Designing a minibinder against DNA gyrase subunit A

Our target is DNA gyrase subunit A from an unclassified Arthrobacter, possibly just one domain of it. The site is a largely helical surface mixing hydrophobic and charged side chains, which our 87-residue binder meets mainly with its second and third helices. Every structure and binding effect here is computed, not measured.

The target sequence is: MDEDERQLRQQLMLHEALVQAMDRRDEVFHEIEDSQDMDEAIRRVGQLLGLDEHGSRAVLDMQARTFTRDRRRAIASFAEELRSRLPDRR

The starting binder, our first lead, is: MKERDRRALDLLIEAAREISESGDEVVTVKSGDIVLEFHRDGDVTIVREKELSPGVRRFVKFIARLYWITGSYELVKSLIERFLEEQ

A model of the two together, with the target as the first chain:
């Protein structure tokens, strides 16, 4: 198994998680509002978006300023760049 | 894992901590002949970066970008540590 490929997949999944969270922000905030604490929010957001703990933490730690259109587009572009590096597309 | 790769990743943790604590726009950290410049706006530069494994170079840039997005030292530290454990 290629260790570089595994790392690229983890990086790609995290960028995709951020894009998905921004697209589904109403659902994400509803899960947060229903949560008792941070541990529950991590689990609920992870279940909603199909994320591991690090992906969920990245979503919950995302700064509000990341929601501007230019930053959202930049993150989506990073995801596309990472996707182009994955050998599964070939 | 190469020793230079590990030193660069340890240095990346140090850089993330320092920029988080200081609030500076840029911090510079050194370990031997490795010099890493970490920018709060998501840029990172490494002297002689071509002597690092390509995967490590990409990961360093990924961490800088993630810090730009989250402002979270604890998150990027945890990810660096996971990367080190998985090598």
């Amino acid at each position: 198994m290629d260790e570089d490929e595994r790392q690229l997949r983890q990086q790609l999944m995290l960028h995709e998680a951020l894009v998905q969270a921004m697209d589904r922000r109403d659902e994400v905030f509803h899960e947060i509002e229903d949560s008792q604490d941070m541990d529950e929010a991590i689990r609920r957001v992870g279940q909603l978006l199909g994320l591991d703990e690090h992906g969920s933490r990245a979503v919950l730690d995302m700064q509000a300023r990341t929601f501007t259109r230019d930053r959202r587009r930049a993150i989506a572009s990073f995801a596309e760049e990472l996707r182009s590096r994955l050998p599964d597309r070939r | 894992m190469k020793e230079r790769d590990r030193r660069a990743l340890d240095l990346l943790i140090e850089a993330a901590r320092e920029i988080s604590e200081s609030g500076d726009e840029v911090v510079t950290v050194k370990s031997g002949d490795i010099v890493l410049e970490f920018h709060r706006d998501g840029d990172v530069t490494i002297v002689r970066e071509k002597e690092l494994s390509p995967g490590v170079r990409r990961f360093v840039k990924f961490i800088a970008r993630l810090y730009w997005i989250t402002g979270s030292y604890e998150l990027v530290k945890s990810l660096i540590e996971r990367f080190l454990e998985e090598q």

We begin with the binder variant p.Trp68Phe/p.Ile69Leu/p.Thr70His/p.Arg82Ser, predicted to bind far worse than the current lead. No reliable complex emerges. In the lead, Ile69 rests against target Leu18 and Ile75, and Arg82 pairs with target Asp52. Disturbing either could matter, but four simultaneous mutations hide the cause.

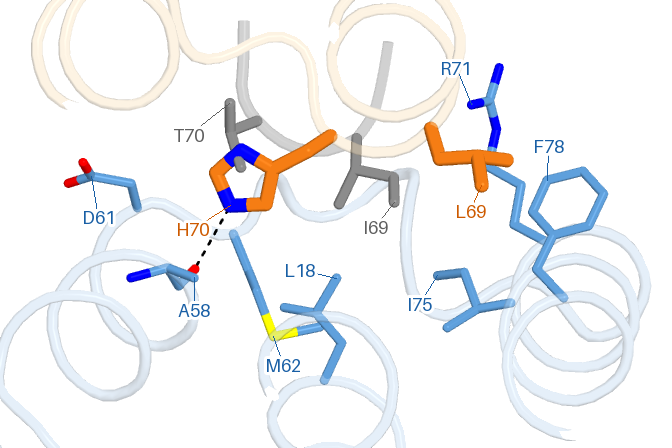
Binder mutations p.Ile69Leu/p.Thr70His near target Leu18, Asp61 and Ile75, with old side chains gray, new ones orange and target residues blue. Only one of the repeated predictions is pictured each time, with dashes for its possible hydrogen bonds; the description keeps to bonds found in a majority of the models.

It seems from the prediction that p.Leu66Lys/p.Tyr67Phe/p.Ile69Lys/p.Leu79Trp is very unfavorable to binding, and the model again cannot place the binder. Leu66 and Ile69 normally touch target Leu14 and Leu18, so the lysines plausibly bring charge where hydrocarbon is needed.

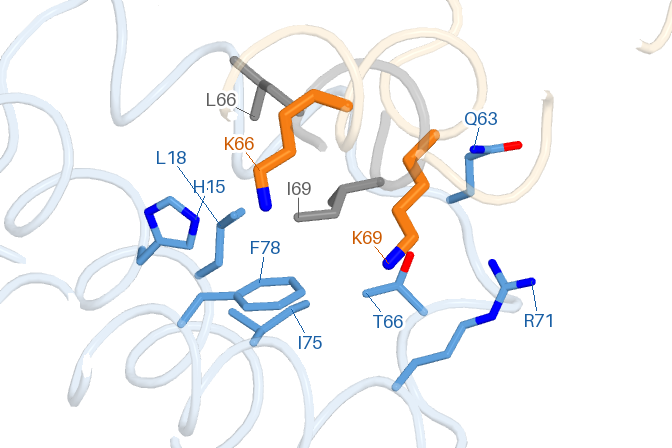
p.Leu66Lys/p.Ile69Lys, overlaid on the lead's pose, near target His15, Leu18 and Ile75.

With p.Ser72Asp/p.Phe83Ser, the predicted hold is looser than the current lead's. Asp72 gains a salt bridge to target Arg57, but trades serine's hydrogen bond to target Asp61 for a like-charge encounter. Ser83 only grazes target Gln7, where phenylalanine packed. These costs apparently outweigh the new bridge.

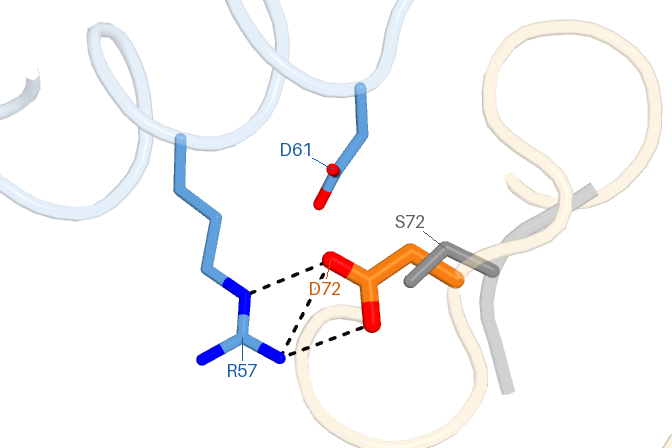
p.Ser72Asp beside target Arg57 and Asp61.

If we make p.Arg58Trp/p.Phe62Ser/p.Arg65His/p.Ser78Glu, binding is expected to be better, and this becomes the current lead. Arg58 paired with target Asp4 but sat near the positive target Arg85. Tryptophan instead spreads across target Leu8, Phe78, Glu81, Leu82 and Arg85, a patch that should suit a broad ring. Ser62 and His65 add hydrogen bonds to target Gln11 and His15, respectively, while Glu78 adds a salt bridge to target Arg57. We cannot divide the credit.

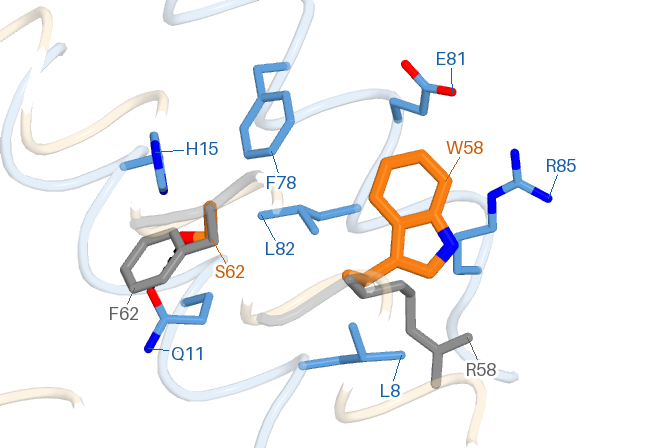
p.Arg58Trp/p.Phe62Ser among target Leu8, Gln11, Phe78, Leu82 and Arg85.

For p.Lys61Arg/p.Ser62Gly/p.Ile69Val, the prediction is reduced binding. Arg61 gains a salt bridge to target Glu81, and Val69 keeps isoleucine's contacts. Gly62, however, loses the hydrogen bond and packing with target Gln11, making it the likeliest liability.

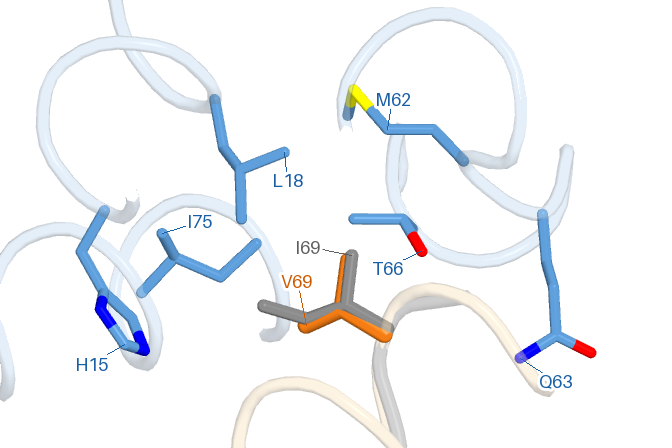
p.Ile69Val near target Leu18, Gln63 and Ile75.

The variant p.His65Phe/p.Ile69Ala/p.Ser72Val is computed to bind far worse than the current lead. Phe65 packs more widely but cannot hydrogen-bond to target His15. Ala69 loses target Leu18 and Ile75, along with the backbone bonds to target Gln63. Alanine is probably too short here, and Val72's new contact with target Asp61 does not compensate.

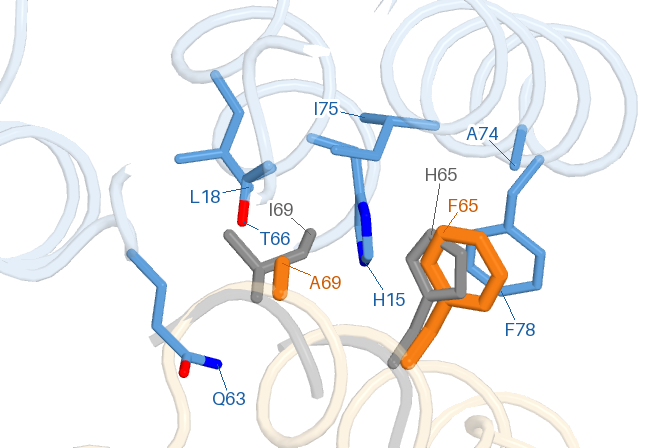
p.His65Phe/p.Ile69Ala near target His15, Leu18, Ile75 and Phe78.

Placed in the current lead, p.Ser62His/p.Thr70Asn/p.Ser72Ala/p.Leu75Glu appears strongly unfavorable to predicted binding, leaving no dependable pose. Leu75 lay against target His54, Arg57 and Ala58. Glutamate may be too polar for that spot, especially with target Asp61 nearby.

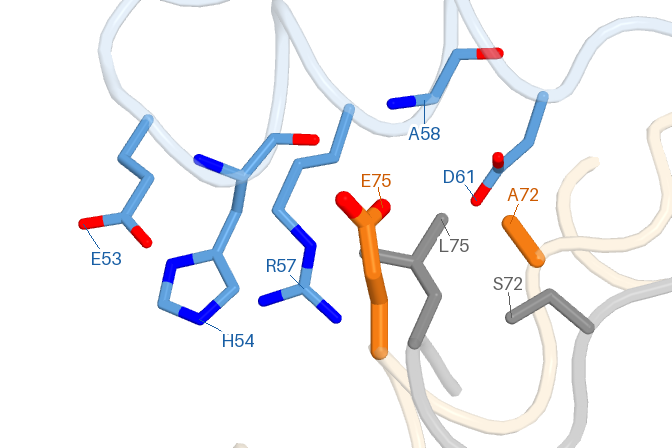
p.Ser72Ala/p.Leu75Glu, overlaid on the lead's pose, near target His54, Arg57, Ala58 and Asp61.

Judged against the current lead, p.Ile69Arg/p.Glu86Met has a much looser predicted hold. The binder finds no convincing placement. Methionine cannot reproduce Glu86's hydrogen bond to target Gln7, but I suspect Arg69 more, since it puts a long, charged side chain where isoleucine met target Leu18 and Ile75.

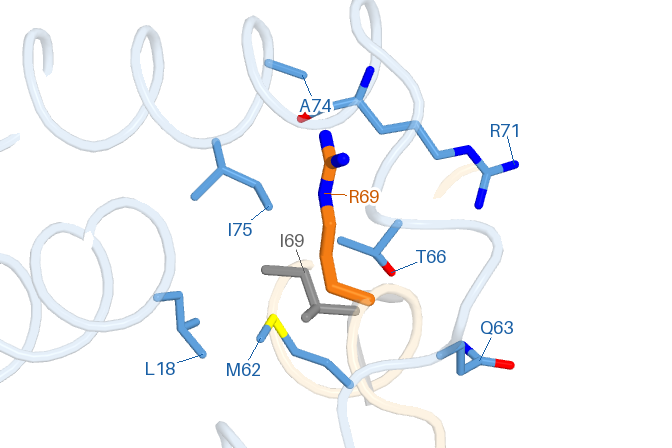
p.Ile69Arg, overlaid on the lead's pose, near target Leu18, Met62 and Ile75.

With p.Pro54Glu/p.Lys61Arg, we expect better binding, and both mutations carry forward. Pro54 only brushed target Asp4, whereas glutamate forms a salt bridge with target Arg85, despite lying near that aspartate. Arg61 retains lysine's packing on target Phe78 and reaches target Glu81. Complementary charges now flank Trp58, which plausibly explains the gain.

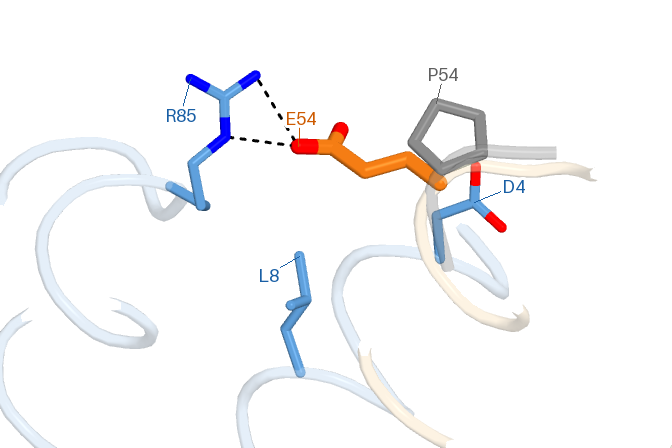
p.Pro54Glu with target Asp4, Leu8 and Arg85.

Next comes p.Ser53Gln/p.Glu54Asp/p.Thr70Ile/p.Gln87Met, predicted to reduce binding. Asp54 still pairs with target Arg85, and Ile70 touches target Ala58 and Asp61 as threonine did. Elsewhere, Gly55 loses its backbone hydrogen bond to target Asp4, and Arg82 its salt bridge to target Asp52. The cost may therefore be indirect.

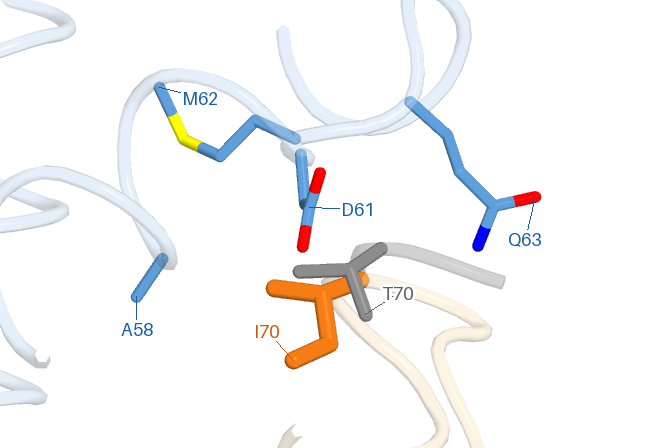
p.Thr70Ile beside target Ala58 and Asp61.

The variant p.Ile69Val/p.Leu75Phe/p.Gln87Ser is predicted to bind better and becomes the current lead. Val69 keeps target Leu18 and the backbone pairing with Gln63, while exchanging target Ile75 for Met62 and Thr66. Phe75 offers a larger surface to leucine's old partners, and Ser87 hydrogen-bonds to target Glu3, which glutamine hardly reached. Valine also appeared in a variant predicted to be weaker, so we cannot credit it alone.

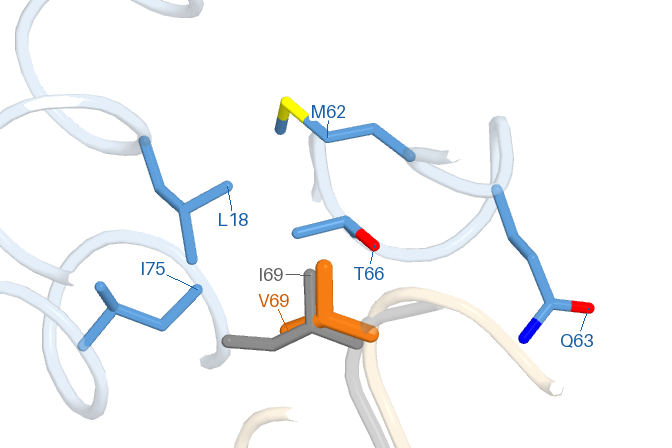
p.Ile69Val among target Leu18, Met62, Gln63 and Thr66.

It seems that p.Ser53Lys/p.Leu66Ser/p.Phe83Asn is highly unfavorable to modelled binding, and no trustworthy complex emerges. Leu66 packed against target His15, and Phe83 against target Gln7. Smaller, polar replacements may strip away that packing or destabilize the binder itself.

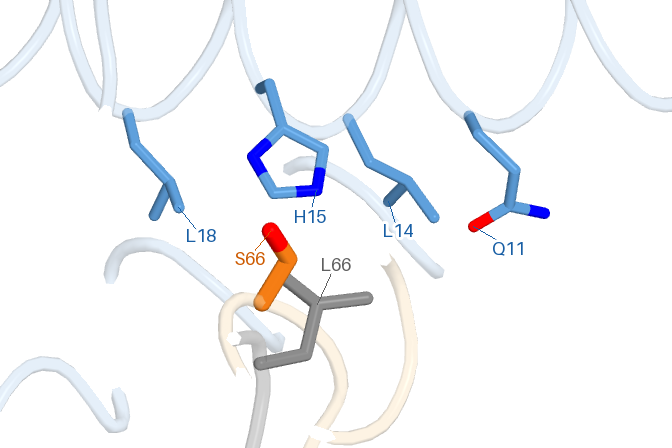
p.Leu66Ser, overlaid on the lead's pose, near target Gln11, Leu14, His15 and Leu18.

The modelled hold of p.Phe59His/p.Phe75Leu is far looser than the current lead's. His59 still touches target Gln11, but Leu75 keeps only target Ala58, losing His54 and Arg57. That suggests the ring at 75 is useful, although earlier leads managed with leucine, so the contacts do not fully explain so large a drop.

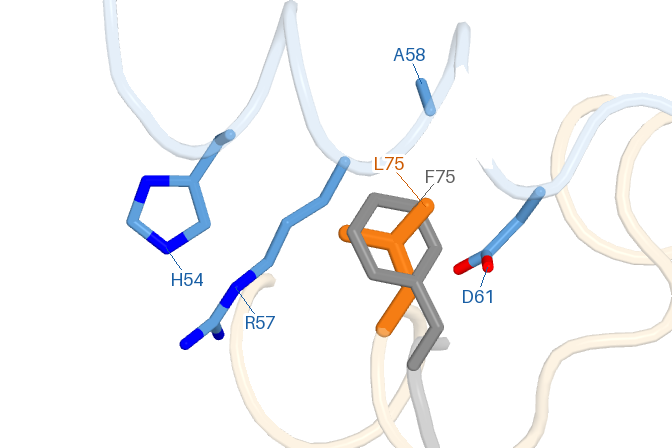
p.Phe75Leu near target His54, Arg57 and Ala58.

If we make p.Ser62Gly/p.Phe75Leu/p.Glu78Ser/p.Arg82Glu, binding is expected to be much poorer. Gly62 gives up hydrogen bonds to target Gln11 and His15. Leu75 again retreats to target Ala58, Ser78 loses the bonds to target His54 and Arg57, and Glu82 still hydrogen-bonds to His54 without packing against it. The losses probably add up.

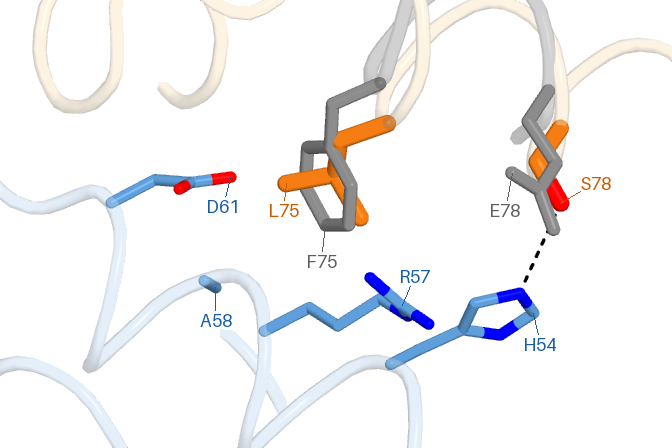
p.Phe75Leu/p.Glu78Ser beside target His54, Arg57 and Ala58.

For p.Arg61Leu/p.Trp68Tyr/p.Phe83Arg, the prediction is sharply reduced binding. Leu61 keeps target Phe78 but cannot pair with Glu81. Tyr68 gains a hydrogen bond to target Arg71 while losing target Gln63 and Thr66. Arg83 forms a salt bridge with target Asp4, but Gly55's bond to that residue disappears. The new polar contacts apparently cannot repay the losses.

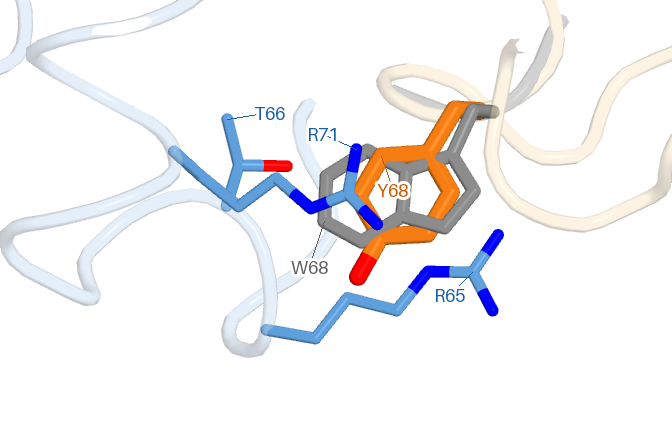
p.Trp68Tyr with target Arg65, Thr66 and Arg71.

The variant p.Arg61Met/p.Ser62Leu/p.Glu78Tyr/p.Ser87Arg is predicted to bind far worse than the current lead, and no credible pose remains. It removes the charges that paired with target Glu81 and Arg57, plus the serine hydroxyls that bonded to target Gln11, His15 and Glu3. Together, that is probably too much to lose.

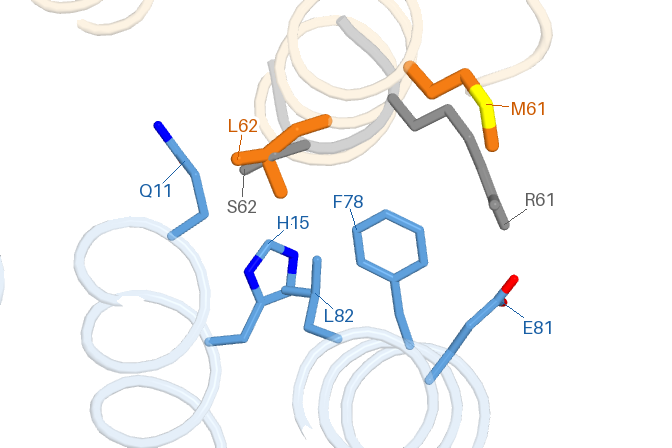
p.Arg61Met/p.Ser62Leu near target Gln11, His15, Phe78 and Glu81.

The best design overall is therefore the lead established by p.Ile69Val/p.Leu75Phe/p.Gln87Ser, retaining the earlier mutations at 54, 58, 61, 62, 65 and 78. Its interface is confidently modelled, and it is predicted to bind far better than the start.

Its sequence is: MKERDRRALDLLIEAAREISESGDEVVTVKSGDIVLEFHRDGDVTIVREKELSEGVRWFVRSIAHLYWVTGSYEFVKELIERFLEES

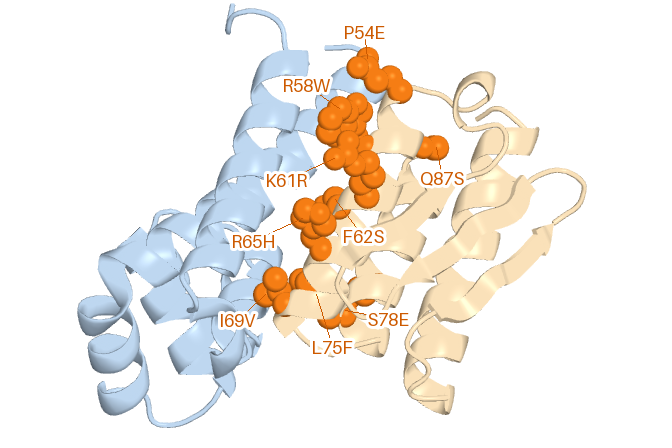
The final complex, with the target pale blue, the binder pale orange and side chains differing from the start as orange spheres.

So what does this target want? Remembering that mutations always came in groups, the predictions favor a broad aromatic at binder position 58, covering target Leu8, Phe78 and Leu82, flanked by glutamate at 54 and arginine at 61 for salt bridges. They favor serine at 62 and histidine at 65 facing target Gln11 and His15, leucine at 66, tryptophan at 68, and valine or isoleucine at 69 against target Leu18. On the binder's third helix, they favor Phe75, Glu78 and Arg82 around target His54 and Arg57, with Phe83 against target Gln7 and, just beyond, Ser87 reaching target Glu3.

They discourage charge or alanine at binder position 69, glycine at 62, polar replacements at 66 or 83, and acids at 72 or 75 near target Asp61. In these models, a new salt bridge looks most useful when the surrounding packing and hydrogen bonds survive.